A binder for this site on an adhesin from Brevibacillus faces a mixed chemical problem. The surface consists mostly of β-strands and neighbouring loops, where hydrophobic side chains lie among many acidic groups and a few basic ones. Covering the nonpolar parts risks taking water away from charges that then need new partners.

Target sequence: MEIHQHDQLMAVMEKEFRGQAAEIQFTQWDSDGEDEEVTQFRGELIDVRLSDNEFGEKDLQLSFAVDGDQVVDILMEIPADEEDLAAFADGRLSIFGTEAEIVLKR

Starting nanobody (VHH): EVQLVESGGGLVQPGGSLRLSCAASGFSFRFYEMSWVRQAPGKGLEWIGRIRHADRKSYNPSLQSLVTISRDNSKNTLYLQMNSLRAEDTATYYCAREMFGDIDYDYWGQGTTVTVSS

Predicted starting complex, target first:
């Protein structure tokens, strides 16, 4: 399923991932694409927020419960234009940000 | 049904060039990370490189100067261009769809064999 709308993305995260244990991979890069930083962990999605930012795009904030009572917050910028936001299939959600990408696999 | 089919392998002389293709079907190709991996006879798997959404690429540093990965999303096809081929590049070449970054591939092609010999 290709996701082209922000409300569709929020609905998929709420329906398919809220309260579910998942494997998470968060990849960040610089503008050259030469330096990638990959963060991997297992956690449970407990909160999702989307807001406008000062650069004309949107900030997506994901909060994960990890290893007992710890919380990992992921913040990434996603396009305000409703195109190529995410893909969901077979329990795998990929979200395409302007300088980062996150994969959730349950 | 996900399918990956490699082609373009064959016999090539040392110093030659070859372009391999991987035809993909059964999934939204442009959204998935795809890798090329090879296996020389009697050896383990060696990762060549990957291509991500928006055509971001990364390569095995030891192969970076010899290979170029590309794709054509309108044809659902992944490519591997290989130049200045050497006998040690003799291997079966596979395309694979990545599930999680550097270690998880959920679908593999059947492979195409490249032989570099005089």
């Amino acid at each position: 399923m290709e996701i082209h709308q922000h409300d569709q993305l929020m609905a998929v995260m709420e329906k398919e991932f809220r309260g579910q244990a998942a494997e998470i991979q968060f990849t960040q890069w610089d503008s050259d694409g030469e330096d990638e930083e990959v963060t991997q962990f297992r956690g449970e999605l407990i909160d999702v927020r989307l807001s406008d930012n000062e650069f004309g795009e949107k900030d997506l904030q994901l909060s994960f419960a990890v290893d007992g009572d710890q919380v990992v917050d992921i913040l990434m910028e996603i396009p305000a234009d409703e195109e190529d936001l995410a893909a969901f299939a077979d329990g795998r959600l990929s979200i395409f940000g302007t300088e980062a990408e996150i994969v959730l696999k349950r | 049904e996900v399918q990956l089919v490699e082609s373009g392998g064959g016999l090539v002389q040392p110093g030659g060039s070859l372009r391999l293709s991987c035809a993909a079907s059964g999934f939204s190709f442009r959204f998935y990370e795809m890798s090329w991996v090879r296996q020389a006879p009697g050896k383990g798997l060696e990762w060549i490189g990957r291509i991500r959404h928006a055509d971001r690429k990364s390569y095995n540093p030891s192969l970076q100067s010899l290979v170029t990965i590309s794709r054509d999303n309108s044809k659902n096809t992944l490519y591997l261009q290989m130049n200045s081929l050497r006998a040690e590049d003799t291997a079966t070449y596979y395309c694979a769809r990545e599930m999680f970054g550097d270690i998880d591939y959920d679908y593999w092609g059947q492979g195409t064999t490249v032989t570099v010999s005089s």

Residues are numbered sequentially along each chain, not by an antibody scheme. All structures and binding outcomes here are computational predictions based on a model's assessment of the interface, not measurements. The starting nanobody, which cannot be placed reliably on the target, is the initial running best.

## Design 1: F31W/R52S/H53L/R56Q

Combining F31W in CDR1 with R52S/H53L/R56Q in CDR2 is predicted to weaken binding. Losing two arginines may be unfavorable near an acidic surface, but neither this design nor the start has a dependable pose, so contacts cannot explain the result.

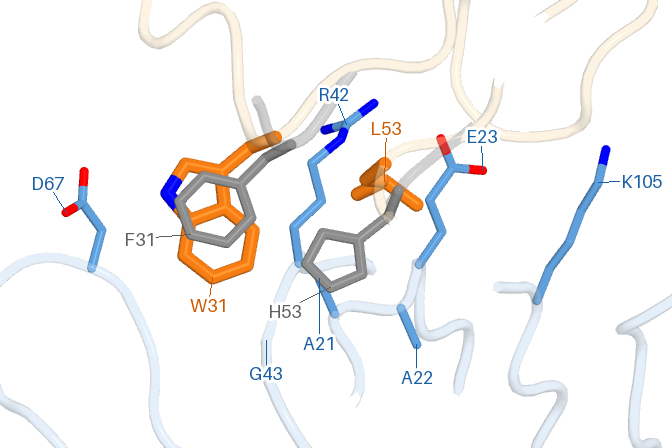
F31W/H53L near target E23, R42, D67 and K105, with the old binder laid onto the new pose (old side chains gray, new ones orange, target residues blue). In every panel, a dashed line is a polar contact in that particular model; only those that persist from model to model count as bonds in the text.

## Design 2: H53Y

With H53Y in CDR2, predicted affinity is higher, and this design becomes the running best. A defined complex emerges, in which binder Y53 hydrogen-bonds to target D84 and lies against both D84 and F96. Tyrosine plausibly suits this spot because it offers a ring to the aromatic neighbour and a hydroxyl to the acid.

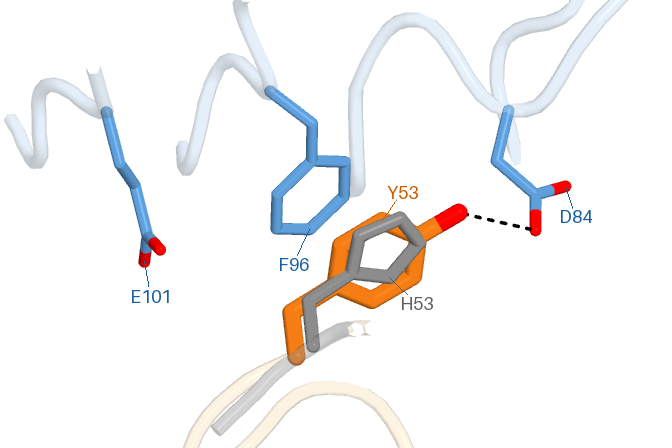
H53Y beside target D84, F96 and E101.

## Design 3: Y53L/F100H/G101N/D102T

Computed binding goes down sharply when Y53L in CDR2 accompanies F100H/G101N/D102T in CDR3. In the running best, binder F100 rests on target E23, V103 and K105, the binder G101 backbone hydrogen-bonds to target Q25, and binder D102 has no stable partner. The variant has no reliable placement. Losing the tyrosine, making position 100 more polar and replacing a flexible glycine could each contribute.

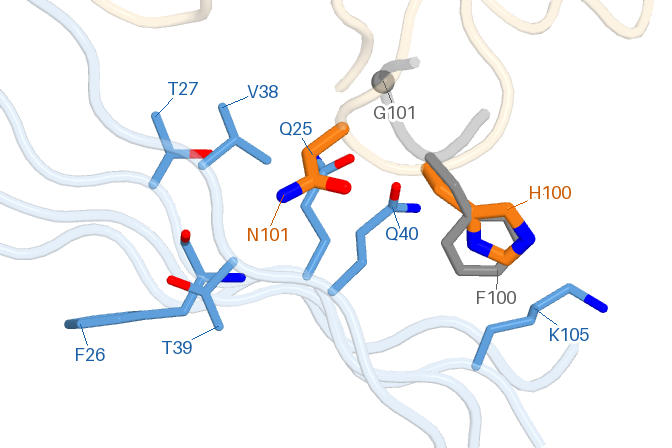
F100H/G101N near target Q25, T27, Q40 and K105, with the variant laid onto the earlier design's pose.

## Design 4: S58K

S58K in CDR2 is predicted to be roughly neutral and is not carried forward. Binder S58 grazes target E36, whereas the lysine finds no lasting contact. A salt bridge appears between binder R50 and target E36, without an evident net benefit.

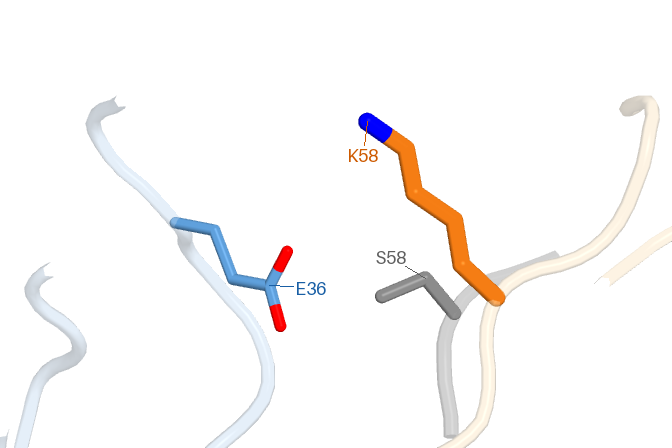
S58K near target E36.

## Design 5: Y53R

Y53R in CDR2 is predicted to be strongly deleterious. The tyrosine's contacts with target D84 and F96 give way to an uncertain pose. Although arginine could in principle pair with the aspartate, this isolated change suggests that positive charge cannot replace the fit of the phenolic ring.

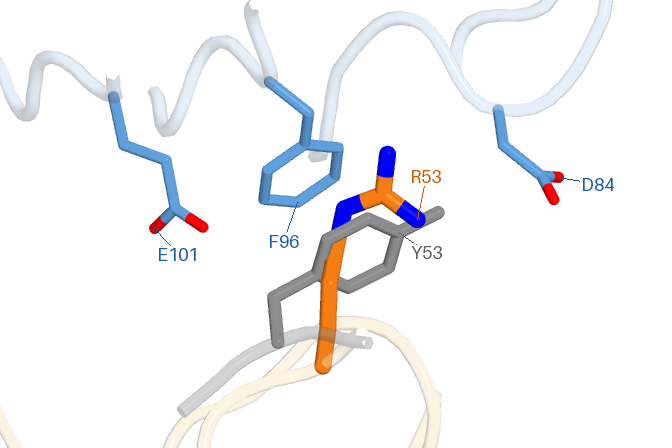
Y53R beside target D84, F96 and E101.

## Design 6: S28T/R30K

Predicted binding is reduced by S28T/R30K in CDR1. Binder S28 has no persistent contact, while R30 forms salt bridges with target E2 and D84. Both changes are conservative, yet the complex is no longer well defined, and their effects cannot be separated.

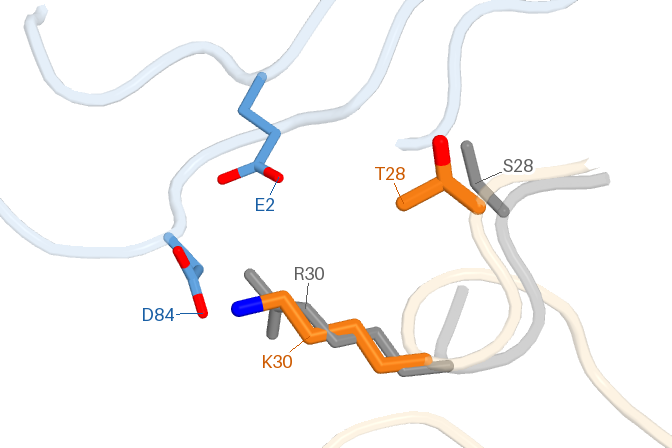
S28T/R30K with target E2 and D84.

## Design 7: R30K/F31H/M99D/F100L

Together, R30K/F31H in CDR1 and M99D/F100L in CDR3 are predicted to strengthen binding, and all four enter the running best. Binder K30 keeps the salt bridge to target D84 but loses the one to E2. Binder H31 preserves the phenylalanine's packing against target E2, A87 and F96, and adds packing and a hydrogen bond with D84.

In CDR3, the methionine lies against target R92 and K105. Its replacement, D99, forms a salt bridge with that lysine and a backbone hydrogen bond to that arginine. Binder L100 still covers target E23 and V103, though here it misses K105. Better polar pairing in both loops is a likely explanation, but no single change can take the credit.

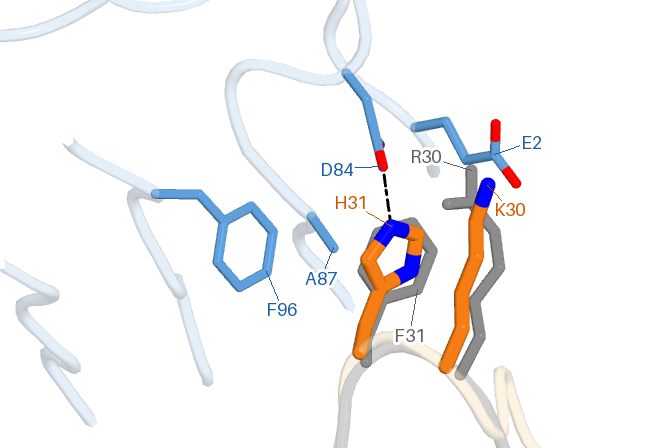
R30K/F31H against target E2, D84, A87 and F96.

## Design 8: E98Y

Predicted affinity is much lower with E98Y in CDR3. Binder E98 only brushes target R92, so lost contacts hardly explain why the variant lacks a trustworthy pose. A bulky ring might disturb the loop that presents binder residues 99 to 101.

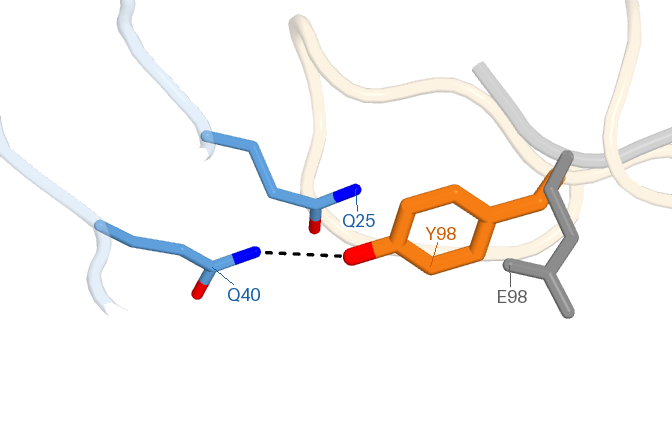
E98Y near target Q25 and Q40.

## Design 9: L100Y

L100Y in CDR3 is predicted to weaken binding. The leucine sits against target E23 and V103, while the tyrosine variant cannot be placed with confidence. Phenylalanine occupies this position in earlier well-defined complexes, so the hydroxyl is a likelier cause than the ring.

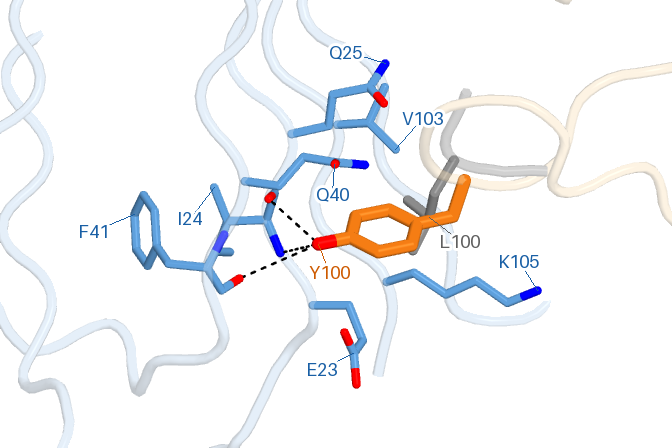
L100Y among target E23, Q25, V103 and K105.

## Design 10: R52A

Computed binding goes up with R52A in CDR2, which joins the running best. Binder R52 contacts target E36 and forms a salt bridge with it, whereas alanine makes no steady contact. The contacts alone therefore do not explain the gain. One possibility is that removing a long, charged side chain relieves crowding or repulsion near binder R50 and R56.

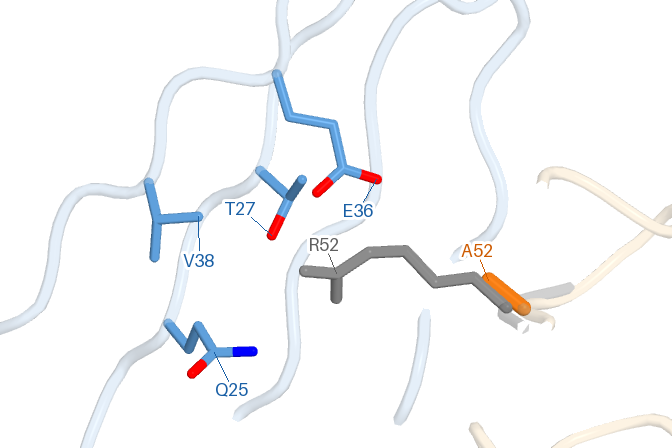
R52A near target Q25, T27, E36 and V38.

## Design 11: K30R/H31F

Restoring the original CDR1 residues through K30R/H31F is predicted to be deleterious. Binder R30 regains the salt bridge to target E2, and F31 touches the same residues as the histidine but cannot hydrogen-bond to target D84. That bond may matter more than the extra salt bridge, although the comparison establishes only a preference for the K30 and H31 pair.

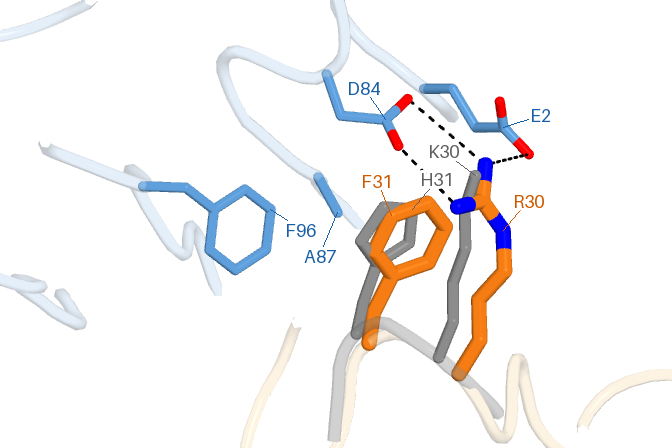
K30R/H31F against target E2, D84, A87 and F96.

## Design 12: H31V

Predicted binding is greatly reduced by H31V in CDR1. The histidine spans target E2, D84, A87 and F96 and hydrogen-bonds to D84; with valine, no dependable complex is found. A short, branched, nonpolar side chain probably supplies neither the reach of the ring nor its polar interaction.

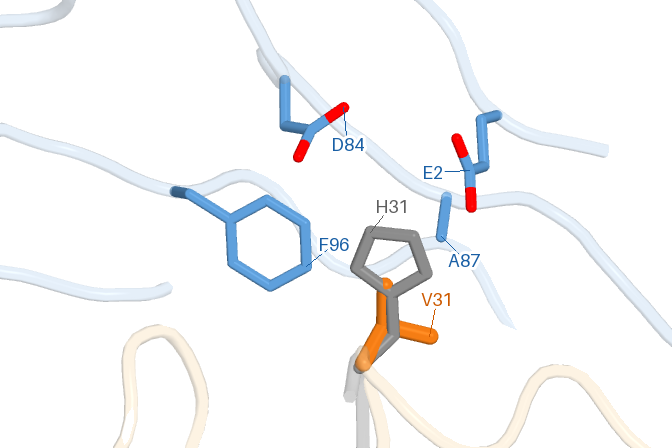
H31V with target E2, D84, A87 and F96.

## Design 13: Y53P/L100I

For Y53P/L100I, spanning CDR2 and CDR3, predicted affinity is far lower. In the running best, binder Y53 hydrogen-bonds to both the side chain and backbone of target D84, and binder L100 now contacts target E23, Q25, V103 and K105. The variant's placement is uncertain. Proline removes the aromatic ring and restricts the backbone, making it a likely contributor, but the different branching of isoleucine may also matter.

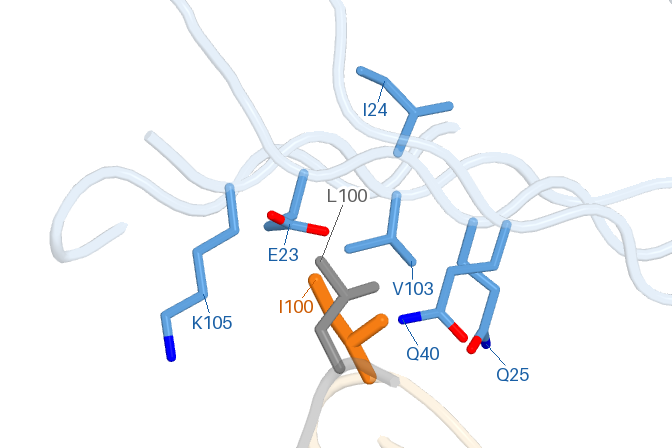
L100I among target E23, Q25, V103 and K105.

## Design 14: L100F

Predicted binding is essentially unchanged by L100F in CDR3, so leucine stays. Both side chains lie against target E23, Q25, V103 and K105, suggesting that this patch accepts either hydrophobic shape. The salt bridge from binder R50 to target E36 again appears without a clear gain.

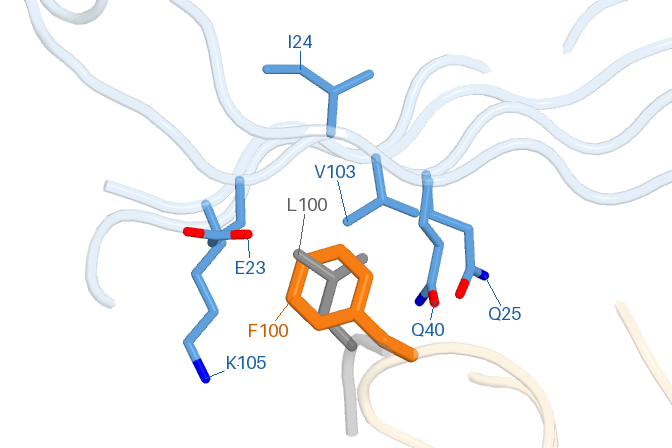
L100F against target E23, Q25, V103 and K105.

## Design 15: R56Q

R56Q in CDR2 is predicted to weaken binding severely. Binder R56 rests against target W29 and forms salt bridges with E36 and E101. Glutamine is shorter and uncharged, and the variant has no well-defined pose. Arginine appears well matched here because its flat, cationic end can meet an aromatic ring while pairing with acids.

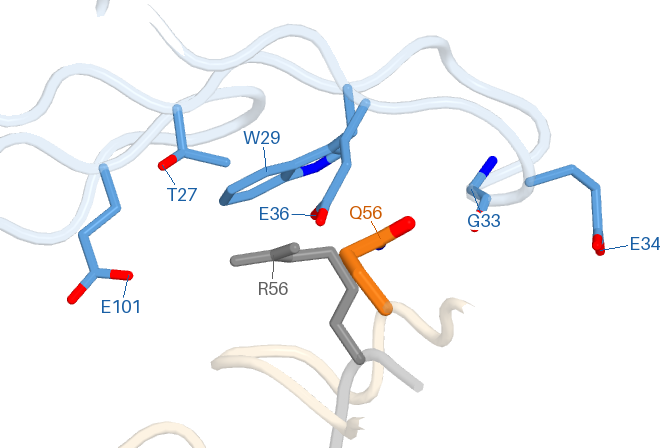
R56Q near target W29, E36 and E101.

## Design 16: E98N/D102E

The CDR3 pair E98N/D102E is predicted to be beneficial and is carried forward. Binder E98 has no stable contact at this stage, and N98 only skims target R92. Binder D102 lightly touches target Q40, a contact that E102 does not maintain. These marginal differences explain little. Binder R50 gains its salt bridge to target E36, but that also occurs in neutral designs, so an indirect effect on loop shape remains possible.

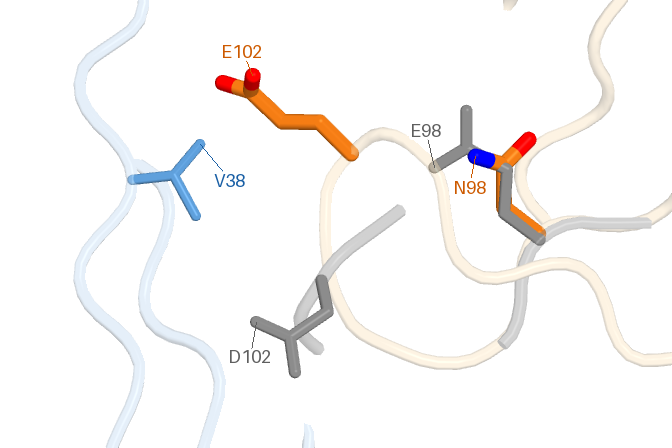
E98N/D102E near target V38, with the old binder laid onto the new pose.

## Design 17: S58K

On this background, S58K in CDR2 makes computed binding go up and enters the running best. Serine and lysine both make only glancing contact with target E36, so no new bond accounts for the gain. Longer-range attraction to the acidic surface may help. The same change is neutral in design 4, which suggests a dependence on the intervening changes, perhaps the removal of nearby binder R52.

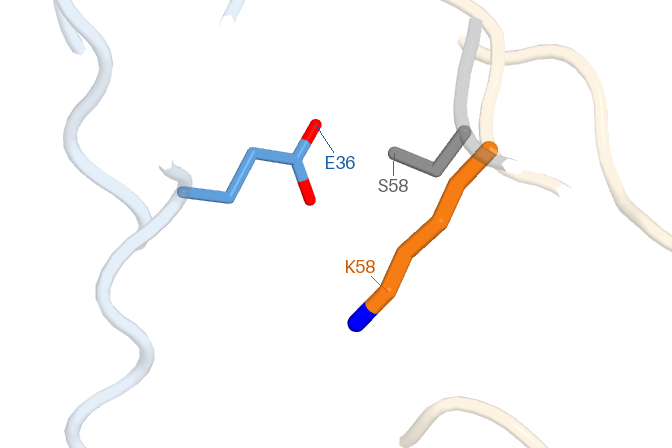
S58K beside target E36.

## The best design

Design 17 is the best overall, with predicted affinity far higher than that of the start and a confidently modelled interface. It carries R30K/F31H/R52A/H53Y/S58K/E98N/M99D/F100L/D102E.

Final sequence: EVQLVESGGGLVQPGGSLRLSCAASGFSFKHYEMSWVRQAPGKGLEWIGRIAYADRKKYNPSLQSLVTISRDNSKNTLYLQMNSLRAEDTATYYCARNDLGEIDYDYWGQGTTVTVSS

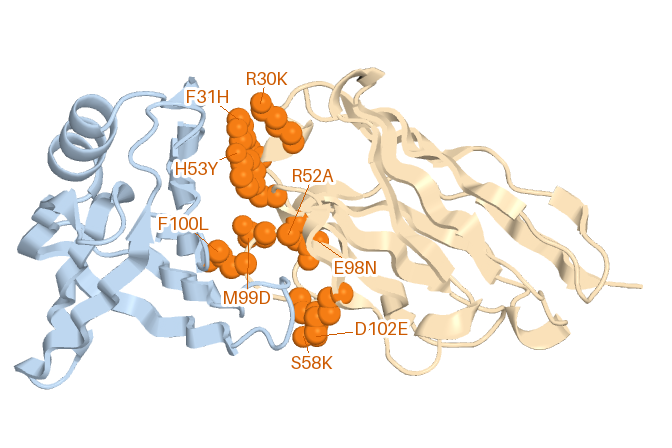
The whole final complex, with the target pale blue, the binder pale orange and side chains that differ from the start as orange spheres.

## What this target wants from a binder

The predictions favor rings that can also hydrogen-bond at the patch around target D84 and F96. Binder H31 and Y53 fill this role, with K30 supplying a salt bridge. At target W29, E36 and E101, they favor arginine at binder position 56, while binder R50 also pairs with E36.

In CDR3, the favored arrangement places an acid at binder position 99, facing target R92 and K105, although that change is never tested alone. Leucine or phenylalanine at 100 covers target E23 and V103, and the binder G101 backbone bonds to target Q25. Around these contacts, the predictions prefer alanine at binder position 52, the N98 and E102 pair and, in that setting, lysine at 58.

The predictions argue against valine at binder position 31, arginine at 53, glutamine at 56 and tyrosine at 98 or 100. They also discourage adding salt bridges for their own sake: predicted affinity rises when the one from binder R52 is removed, yet falls steeply when binder R56 is replaced. On this acidic surface, the placement of positive charge appears to matter more than its amount.